The target is an HTH luxR-type domain-containing protein from Oscillospiraceae.

Target sequence: MEPRTLEELYRRYAGELYLYAYSLCQNEAQAQDLTAEAFCRALLALDGADAGWRSWLYKVCRNLWLDQVRRSRRLAPEPPGPELAAEGDVLEELLQEERRRAVYRAVQALSPVDREIVTLHYYGGLSLKEAGEAMGLTPGAARTLLCRARKKLKSRLEGQI

Starting minibinder sequence: NLEKLFEEFYELREEYKFLEKKAEESKDPADKKKTKKKLKKVYKKLKKVFKKIISLYLDENGGETLNKAFEKLEEFAKQ

All structures and binding outcomes here are computed predictions, and none has been measured.

Q: Binder Tyr43 hydrogen-bonds to target Glu37, and binder Leu58 rests on target Tyr18. Do Y43E and L58Y weaken the interaction?

A: No, the predicted interaction is essentially unaffected, so the starting design remains the baseline. Glu43 loses steady contact, while Tyr58 adds target Leu91. The loss and gain may offset each other.

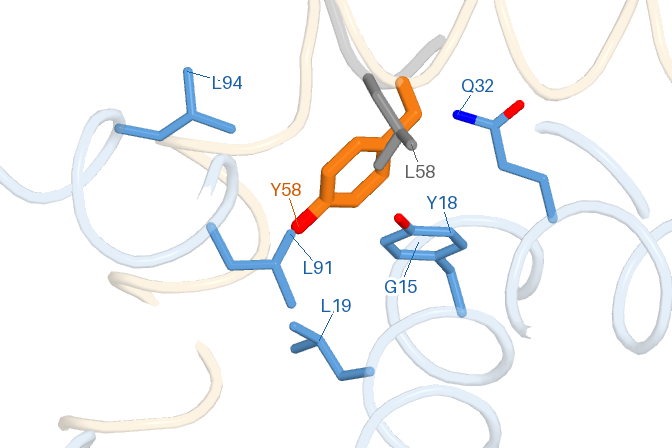
L58Y near target Tyr18 and Leu91, with the old side chain gray, the new one orange and target residues blue. These views use one predicted model apiece and draw its polar contacts as dashes; some don't hold up in repeat predictions, and the text doesn't count them.

Q: Binder Lys47 forms salt bridges with target Asp33 and Glu37, and binder Ile53 lies against target Tyr10. Would I regret ordering K47I with I53L?

A: No, predicted binding improves, and this becomes the baseline. Ile47 packs against target Glu37 and Cys40, while Leu53 keeps the old contacts. Nonpolar packing may be worth more here than salt bridges that compete with water, though either mutation could be responsible.

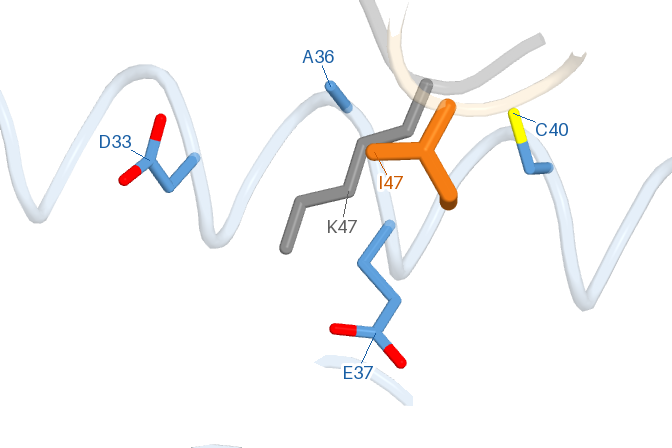
K47I beside target Asp33, Glu37 and Cys40.

Q: Binder Tyr16 touches target Leu44, Phe50 covers a greasy patch around target Phe39, and Phe76 meets target Arg150. How do Y16E, F50L and F76I affect the favourability of binding?

A: It is predicted to stay about level, so the baseline stands. Glu16 still touches Leu44, and Ile76 shifts to target Tyr122. Leu50 covers less but retains target Ala36, Phe39 and Cys40, suggesting that this patch needs no aromatic ring.

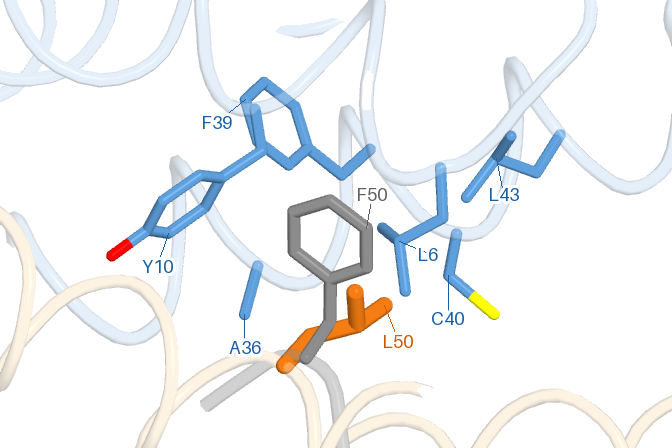
F50L among target Ala36, Phe39, Cys40 and Leu43.

Q: Binder Ser55 grazes target Gln32, and binder Lys78 grazes target Arg99. S55D with K78R: keep or toss?

A: Either, as modelled binding hardly moves; the baseline stays. Asp55 remains marginal and Arg78 finds no steady partner, so both probably sit too far out to matter.

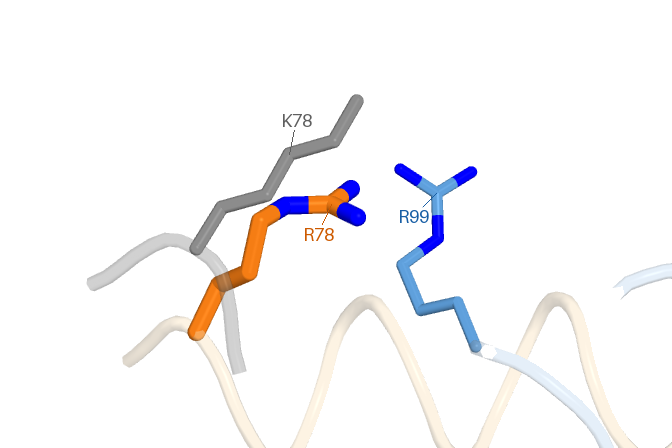
K78R near target Arg99.

Q: Binder Ile47 packs against target Glu37 and Cys40, while Lys51 and Glu74 form salt bridges with target Asp33 and Arg100, respectively. Is I47V, K51P and E74F a gain or a loss?

A: A predicted loss, so we discard it. Val47 reaches only Cys40, and both salt bridges vanish, although Phe74 finds target Arg99, Val103 and Ile161. Pro51, now touching target Tyr10, may also strain the binder's helix, since proline lacks a backbone hydrogen-bond donor.

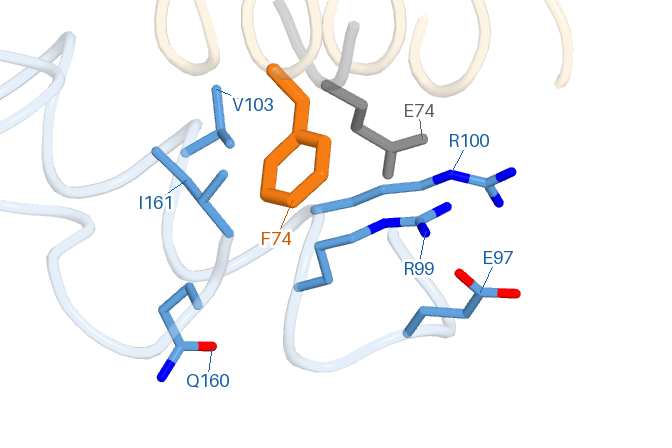
E74F near target Arg99, Arg100, Val103 and Ile161.

Q: Binder Phe50 covers the target's Phe39 patch, and binder Lys72 skims target Tyr122. What affinity change is expected from F50K with K72V?

A: A large predicted decrease, and the variant is dropped. The model cannot place this binder reliably, so there are no new contacts to read. Burying a charge in the greasy patch is the likeliest cause, though K72V is not tested alone.

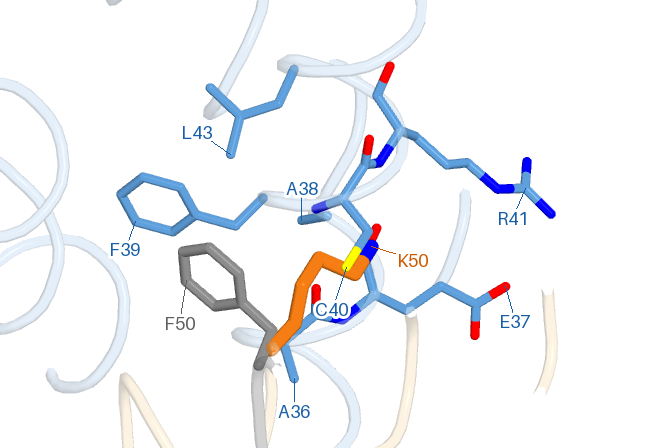
F50K laid onto the earlier design's pose, near target Ala36, Phe39 and Cys40.

Q: Binder Arg13 hydrogen-bonds to the target backbone at Leu43, Phe50 occupies the same patch, and Glu75 has no steady partner. Do R13Y, F50M and E75R weaken the interaction?

A: No, the modelled interaction tightens, giving a new baseline. Tyr13 packs against target Met1 and Leu44, Met50 holds target Ala36, Phe39 and Cys40, and Arg75 stays free. The tyrosine's packing or methionine's flexible fit could explain the gain.

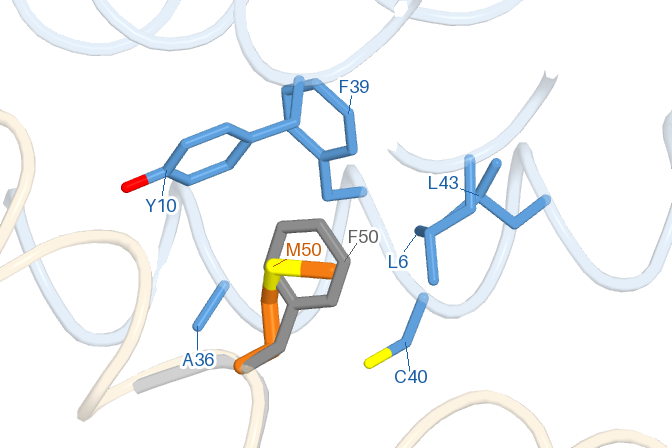
F50M among target Ala36, Phe39, Cys40 and Leu43.

Q: Binder Tyr10 hydrogen-bonds to the backbone of target Met1, Lys51 pairs with target Asp33, and Leu58 touches target Tyr18 and Gln32. Would I regret ordering Y10L, K51Q and L58F?

A: Not really; predicted binding is about the same, and the baseline holds. Leu10 packs against target Pro3 and Leu6, Gln51 hydrogen-bonds to Asp33, and Phe58 keeps Tyr18. Each seems an adequate substitute.

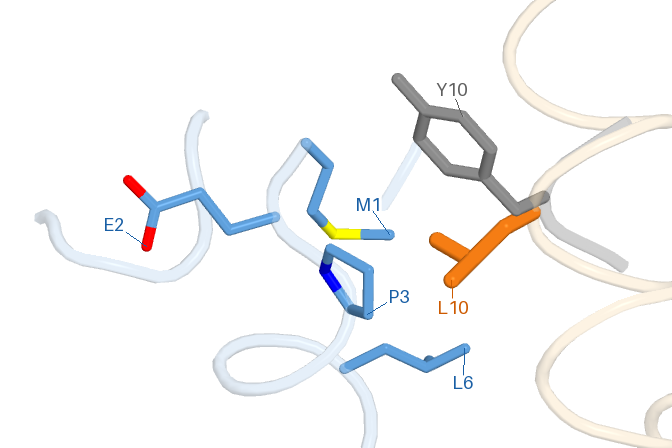
Y10L near target Met1, Pro3 and Leu6.

Q: Binder Glu3 has no steady partner, Gly63 brushes target Leu94, and Phe70 sits against target Val103, Tyr104 and Tyr123. How do E3R, G63E and F70D affect the favourability of binding?

A: The prediction shows little change, so we keep the baseline. Arg3 stays free, Glu63 reaches target Gln96, and Asp70 retains only Val103. The contacts do not explain why losing so much aromatic packing is tolerated.

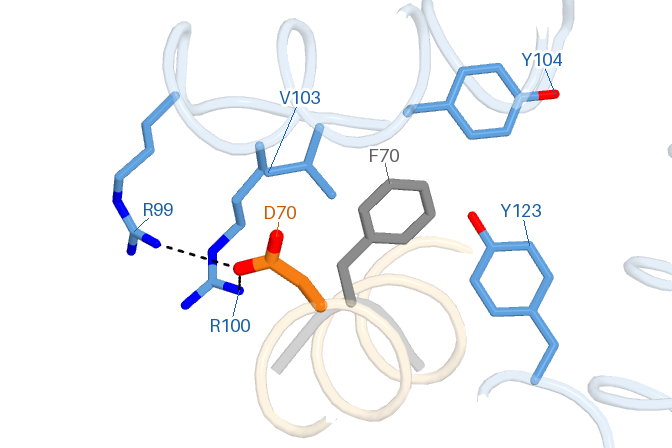
F70D near target Val103, Tyr104 and Tyr123.

Q: Binder Leu53 lies against target Tyr10, and binder Leu66 nestles among target Leu19, Leu91, Leu94 and Leu95. L53V with L66I: keep or toss?

A: Toss; predicted binding worsens. Both residues keep their partners, so their contacts offer no explanation. Valine and isoleucine branch close to the backbone, which may suit the helix or the local fit less well.

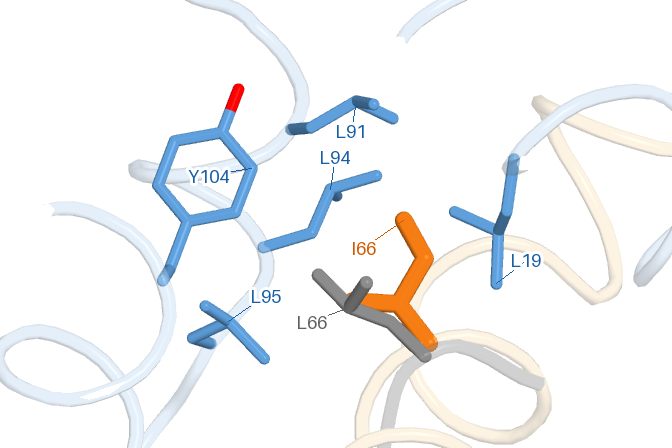
L66I among target Leu19, Leu91, Leu94 and Leu95.

Q: Binder Leu53 meets target Tyr10, Phe70 meets target Val103, Tyr104 and Tyr123, and Phe76 meets target Arg150 and Lys154. Is L53V, F70L and F76Y a gain or a loss?

A: Seemingly a wash in the model, leaving the baseline in place. Val53 keeps its contacts, Leu70 adds target Leu95 and Arg100, and Tyr76 retains only Arg150. Tolerance of L53V here points toward L66I as the previous problem, unless Leu70 masks a cost.

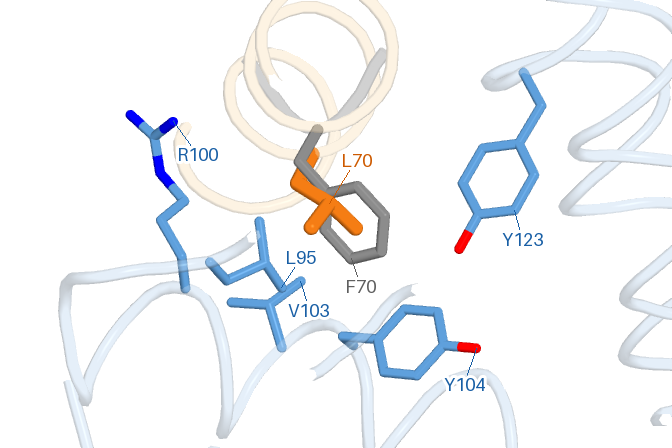
F70L near target Leu95, Arg100, Val103 and Tyr123.

Q: Binder Ser55 grazes target Gln32, Lys72 rests on target Tyr122, and Leu73 touches target Val103, Tyr122 and Tyr123. What affinity change is expected from S55F, K72R and L73A?

A: None to speak of is predicted, and the baseline stays. Phe55 remains peripheral and Ala73 hardly reaches the target. Arg72 hydrogen-bonds to the backbone of Tyr123, perhaps compensating for the lost packing.

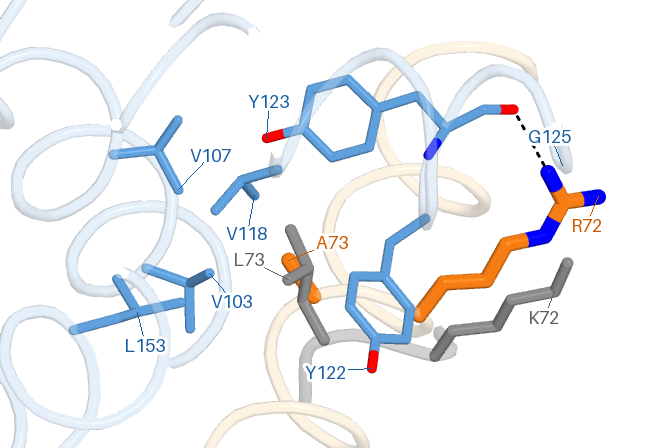
L73A and K72R near target Val103, Tyr122 and Tyr123.

Q: Binder Leu53 packs against target Tyr10, Asn67 hydrogen-bonds to target Arg100, and Lys72 touches target Tyr122. Do L53Q, N67Q and K72E weaken the interaction?

A: Yes, the model predicts so, and we leave them out. Gln53 still contacts Tyr10, but Gln67 trades Arg100 for target Leu94, and Glu72 only skims Tyr122. The lost hydrogen bond or the added polarity beside Tyr10 could be costly.

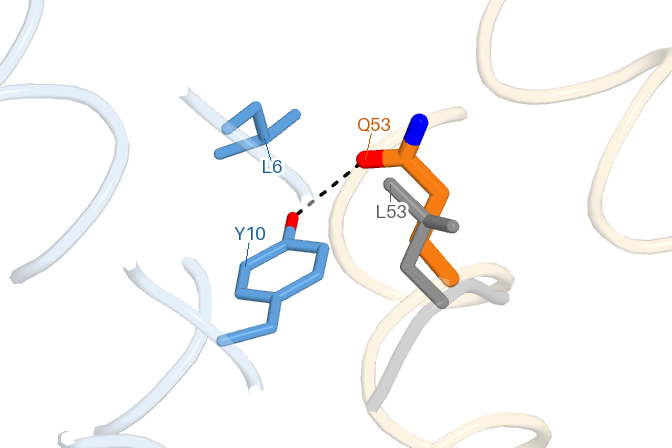
L53Q beside target Leu6 and Tyr10.

Q: Binder Leu2 touches target Tyr10, Phe70 sits against target Val103, Tyr104 and Tyr123, and Gln79 grazes target Lys154. Would I regret ordering L2E, F70M and Q79N?

A: No, computed binding improves, and this is the new baseline. Glu2 forms a salt bridge with target Arg11, Met70 adds target Leu95 and Arg100, and Asn79 makes a backbone hydrogen bond with target Arg150. Leu70 earlier reached the same partners without a gain, so the new polar links at the binder's ends may contribute.

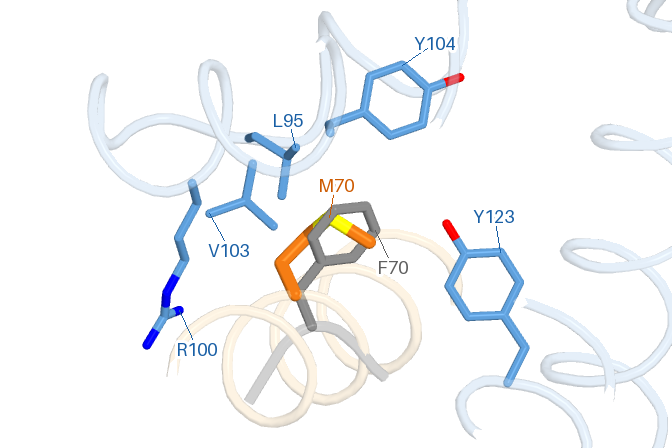
F70M among target Leu95, Arg100, Val103, Tyr104 and Tyr123.

Q: Binder Leu66 and Met70 share the surface around target Leu95 and Tyr104, while binder Phe76 packs against target Tyr122, Leu146, Arg150 and Leu153. How do L66Y, M70W and F76Y affect the favourability of binding?

A: It goes down in the prediction, so none is retained. Tyr66 shifts toward target Tyr18, Trp70 gains target Val107 but loses Arg100 and Tyr123, and Tyr76 packs only against Tyr122. Larger rings at 66 and 70 may crowd this surface.

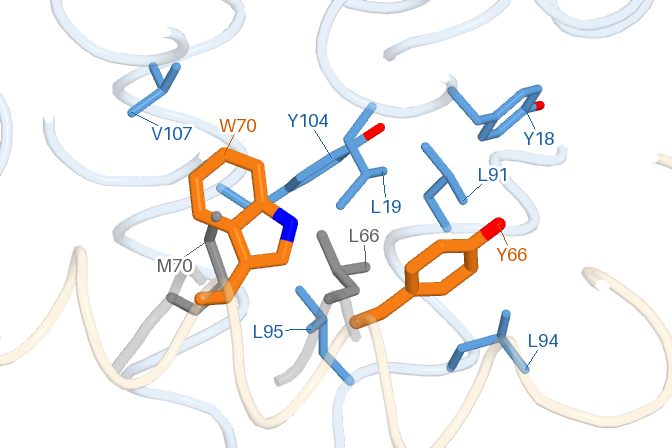
M70W and L66Y near target Tyr18, Leu95, Tyr104 and Val107.

Q: Binder Ile47 touches target Glu37 and Cys40, Leu66 sits in the target's leucine cluster, and Glu74 now pairs with target Arg99. I47K, L66E and E74D: keep or toss?

A: Toss; modelled binding worsens. Lys47 restores its salt bridges but loses Cys40, and Asp74 keeps Arg99 but loses target Ile161. Glu66 gives up target Leu95 and Tyr104. Replacing nonpolar packing with charges is the probable cost.

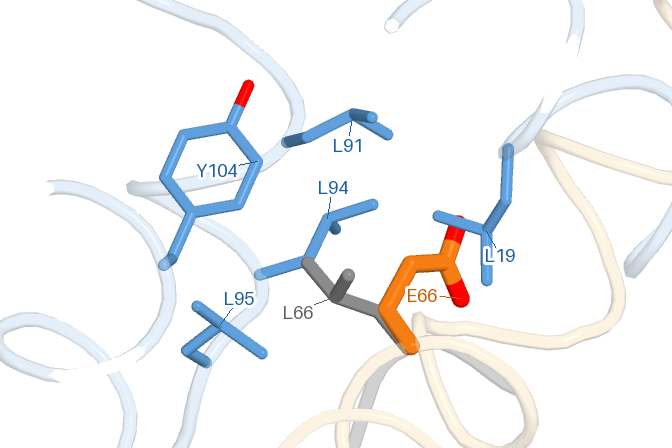
L66E among target Leu19, Leu91, Leu95 and Tyr104.

Q: Binder Tyr57 lies across target Tyr10, Arg11, Ala14 and Gly15, Lys78 touches target Ile161, and Asn79 bonds to target Arg150. Is Y57D, K78L and N79Y a gain or a loss?

A: Neither, by prediction, so the baseline stands. Asp57 and Tyr79 make only glancing contact, but Leu78 packs against target Val103, Leu153, Lys154 and Leu157, possibly repaying those losses.

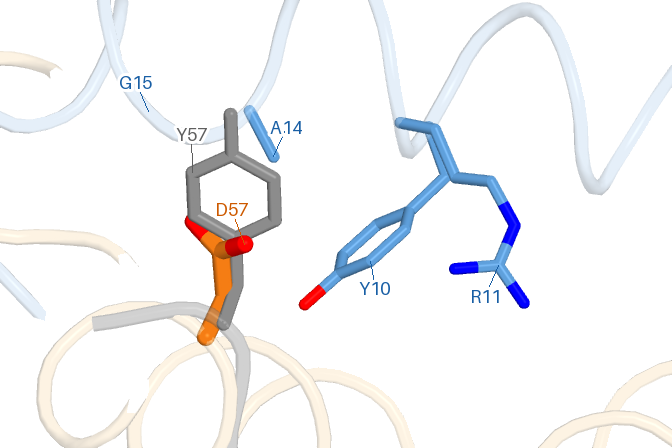
Y57D near target Tyr10, Arg11, Ala14 and Gly15.

Q: Binder Ile47 packs against target Glu37 and Cys40, Lys51 pairs with target Asp33, and Tyr57 covers the target's Tyr10 region. What affinity change is expected from I47A, K51M and Y57G?

A: A predicted decrease, and the variant is set aside. Ala47 and Gly57 scarcely reach the target, while Met51 touches Asp33 without a salt bridge. Lost packing goes largely unreplaced, and glycine may also loosen the helix.

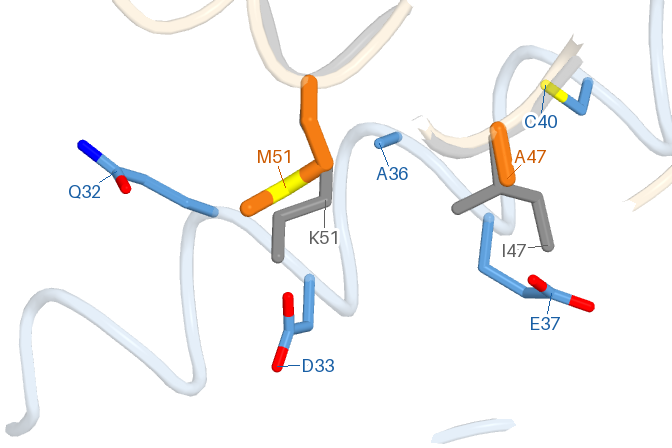
K51M and I47A near target Asp33, Ala36, Glu37 and Cys40.

The best design carries L2E, R13Y, K47I, F50M, I53L, F70M, E75R and Q79N. It is predicted to bind far better than the starting design, with a confidently modelled interface.

Final sequence: NEEKLFEEFYELYEEYKFLEKKAEESKDPADKKKTKKKLKKVYKKLIKVMKKLISLYLDENGGETLNKAMEKLERFAKN

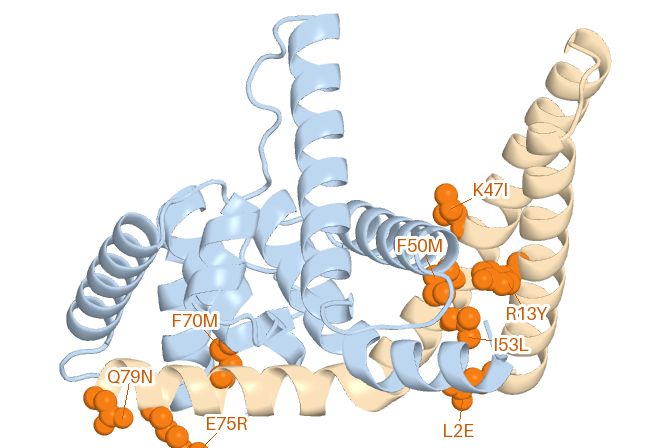
The final complex, with the target pale blue, the binder pale orange and side chains that differ from the start as orange spheres.

The predictions favor a long binder helix with nonpolar side chains at its main contacts: isoleucine at 47 against target Cys40, methionine at 50 beside target Phe39, and leucines at 53 on target Tyr10 and at 66 in the target's leucine cluster. Every variant replacing Ile47 or Leu66 fares worse, though always with other mutations present. Methionine suits position 70 against target Val103 and Tyr104, but that position is more forgiving.

Around this core, the favored design places Tyr13 on target Leu44 and has polar links from binder Glu2, Lys51, Asn67, Glu74 and Asn79 to target Arg11, Asp33, Arg100, Arg99 and Arg150, respectively. The predictions argue against charges at 47, 50 or 66, smaller side chains at 47, large rings at both 66 and 70, and proline or glycine in the middle of the binding helix.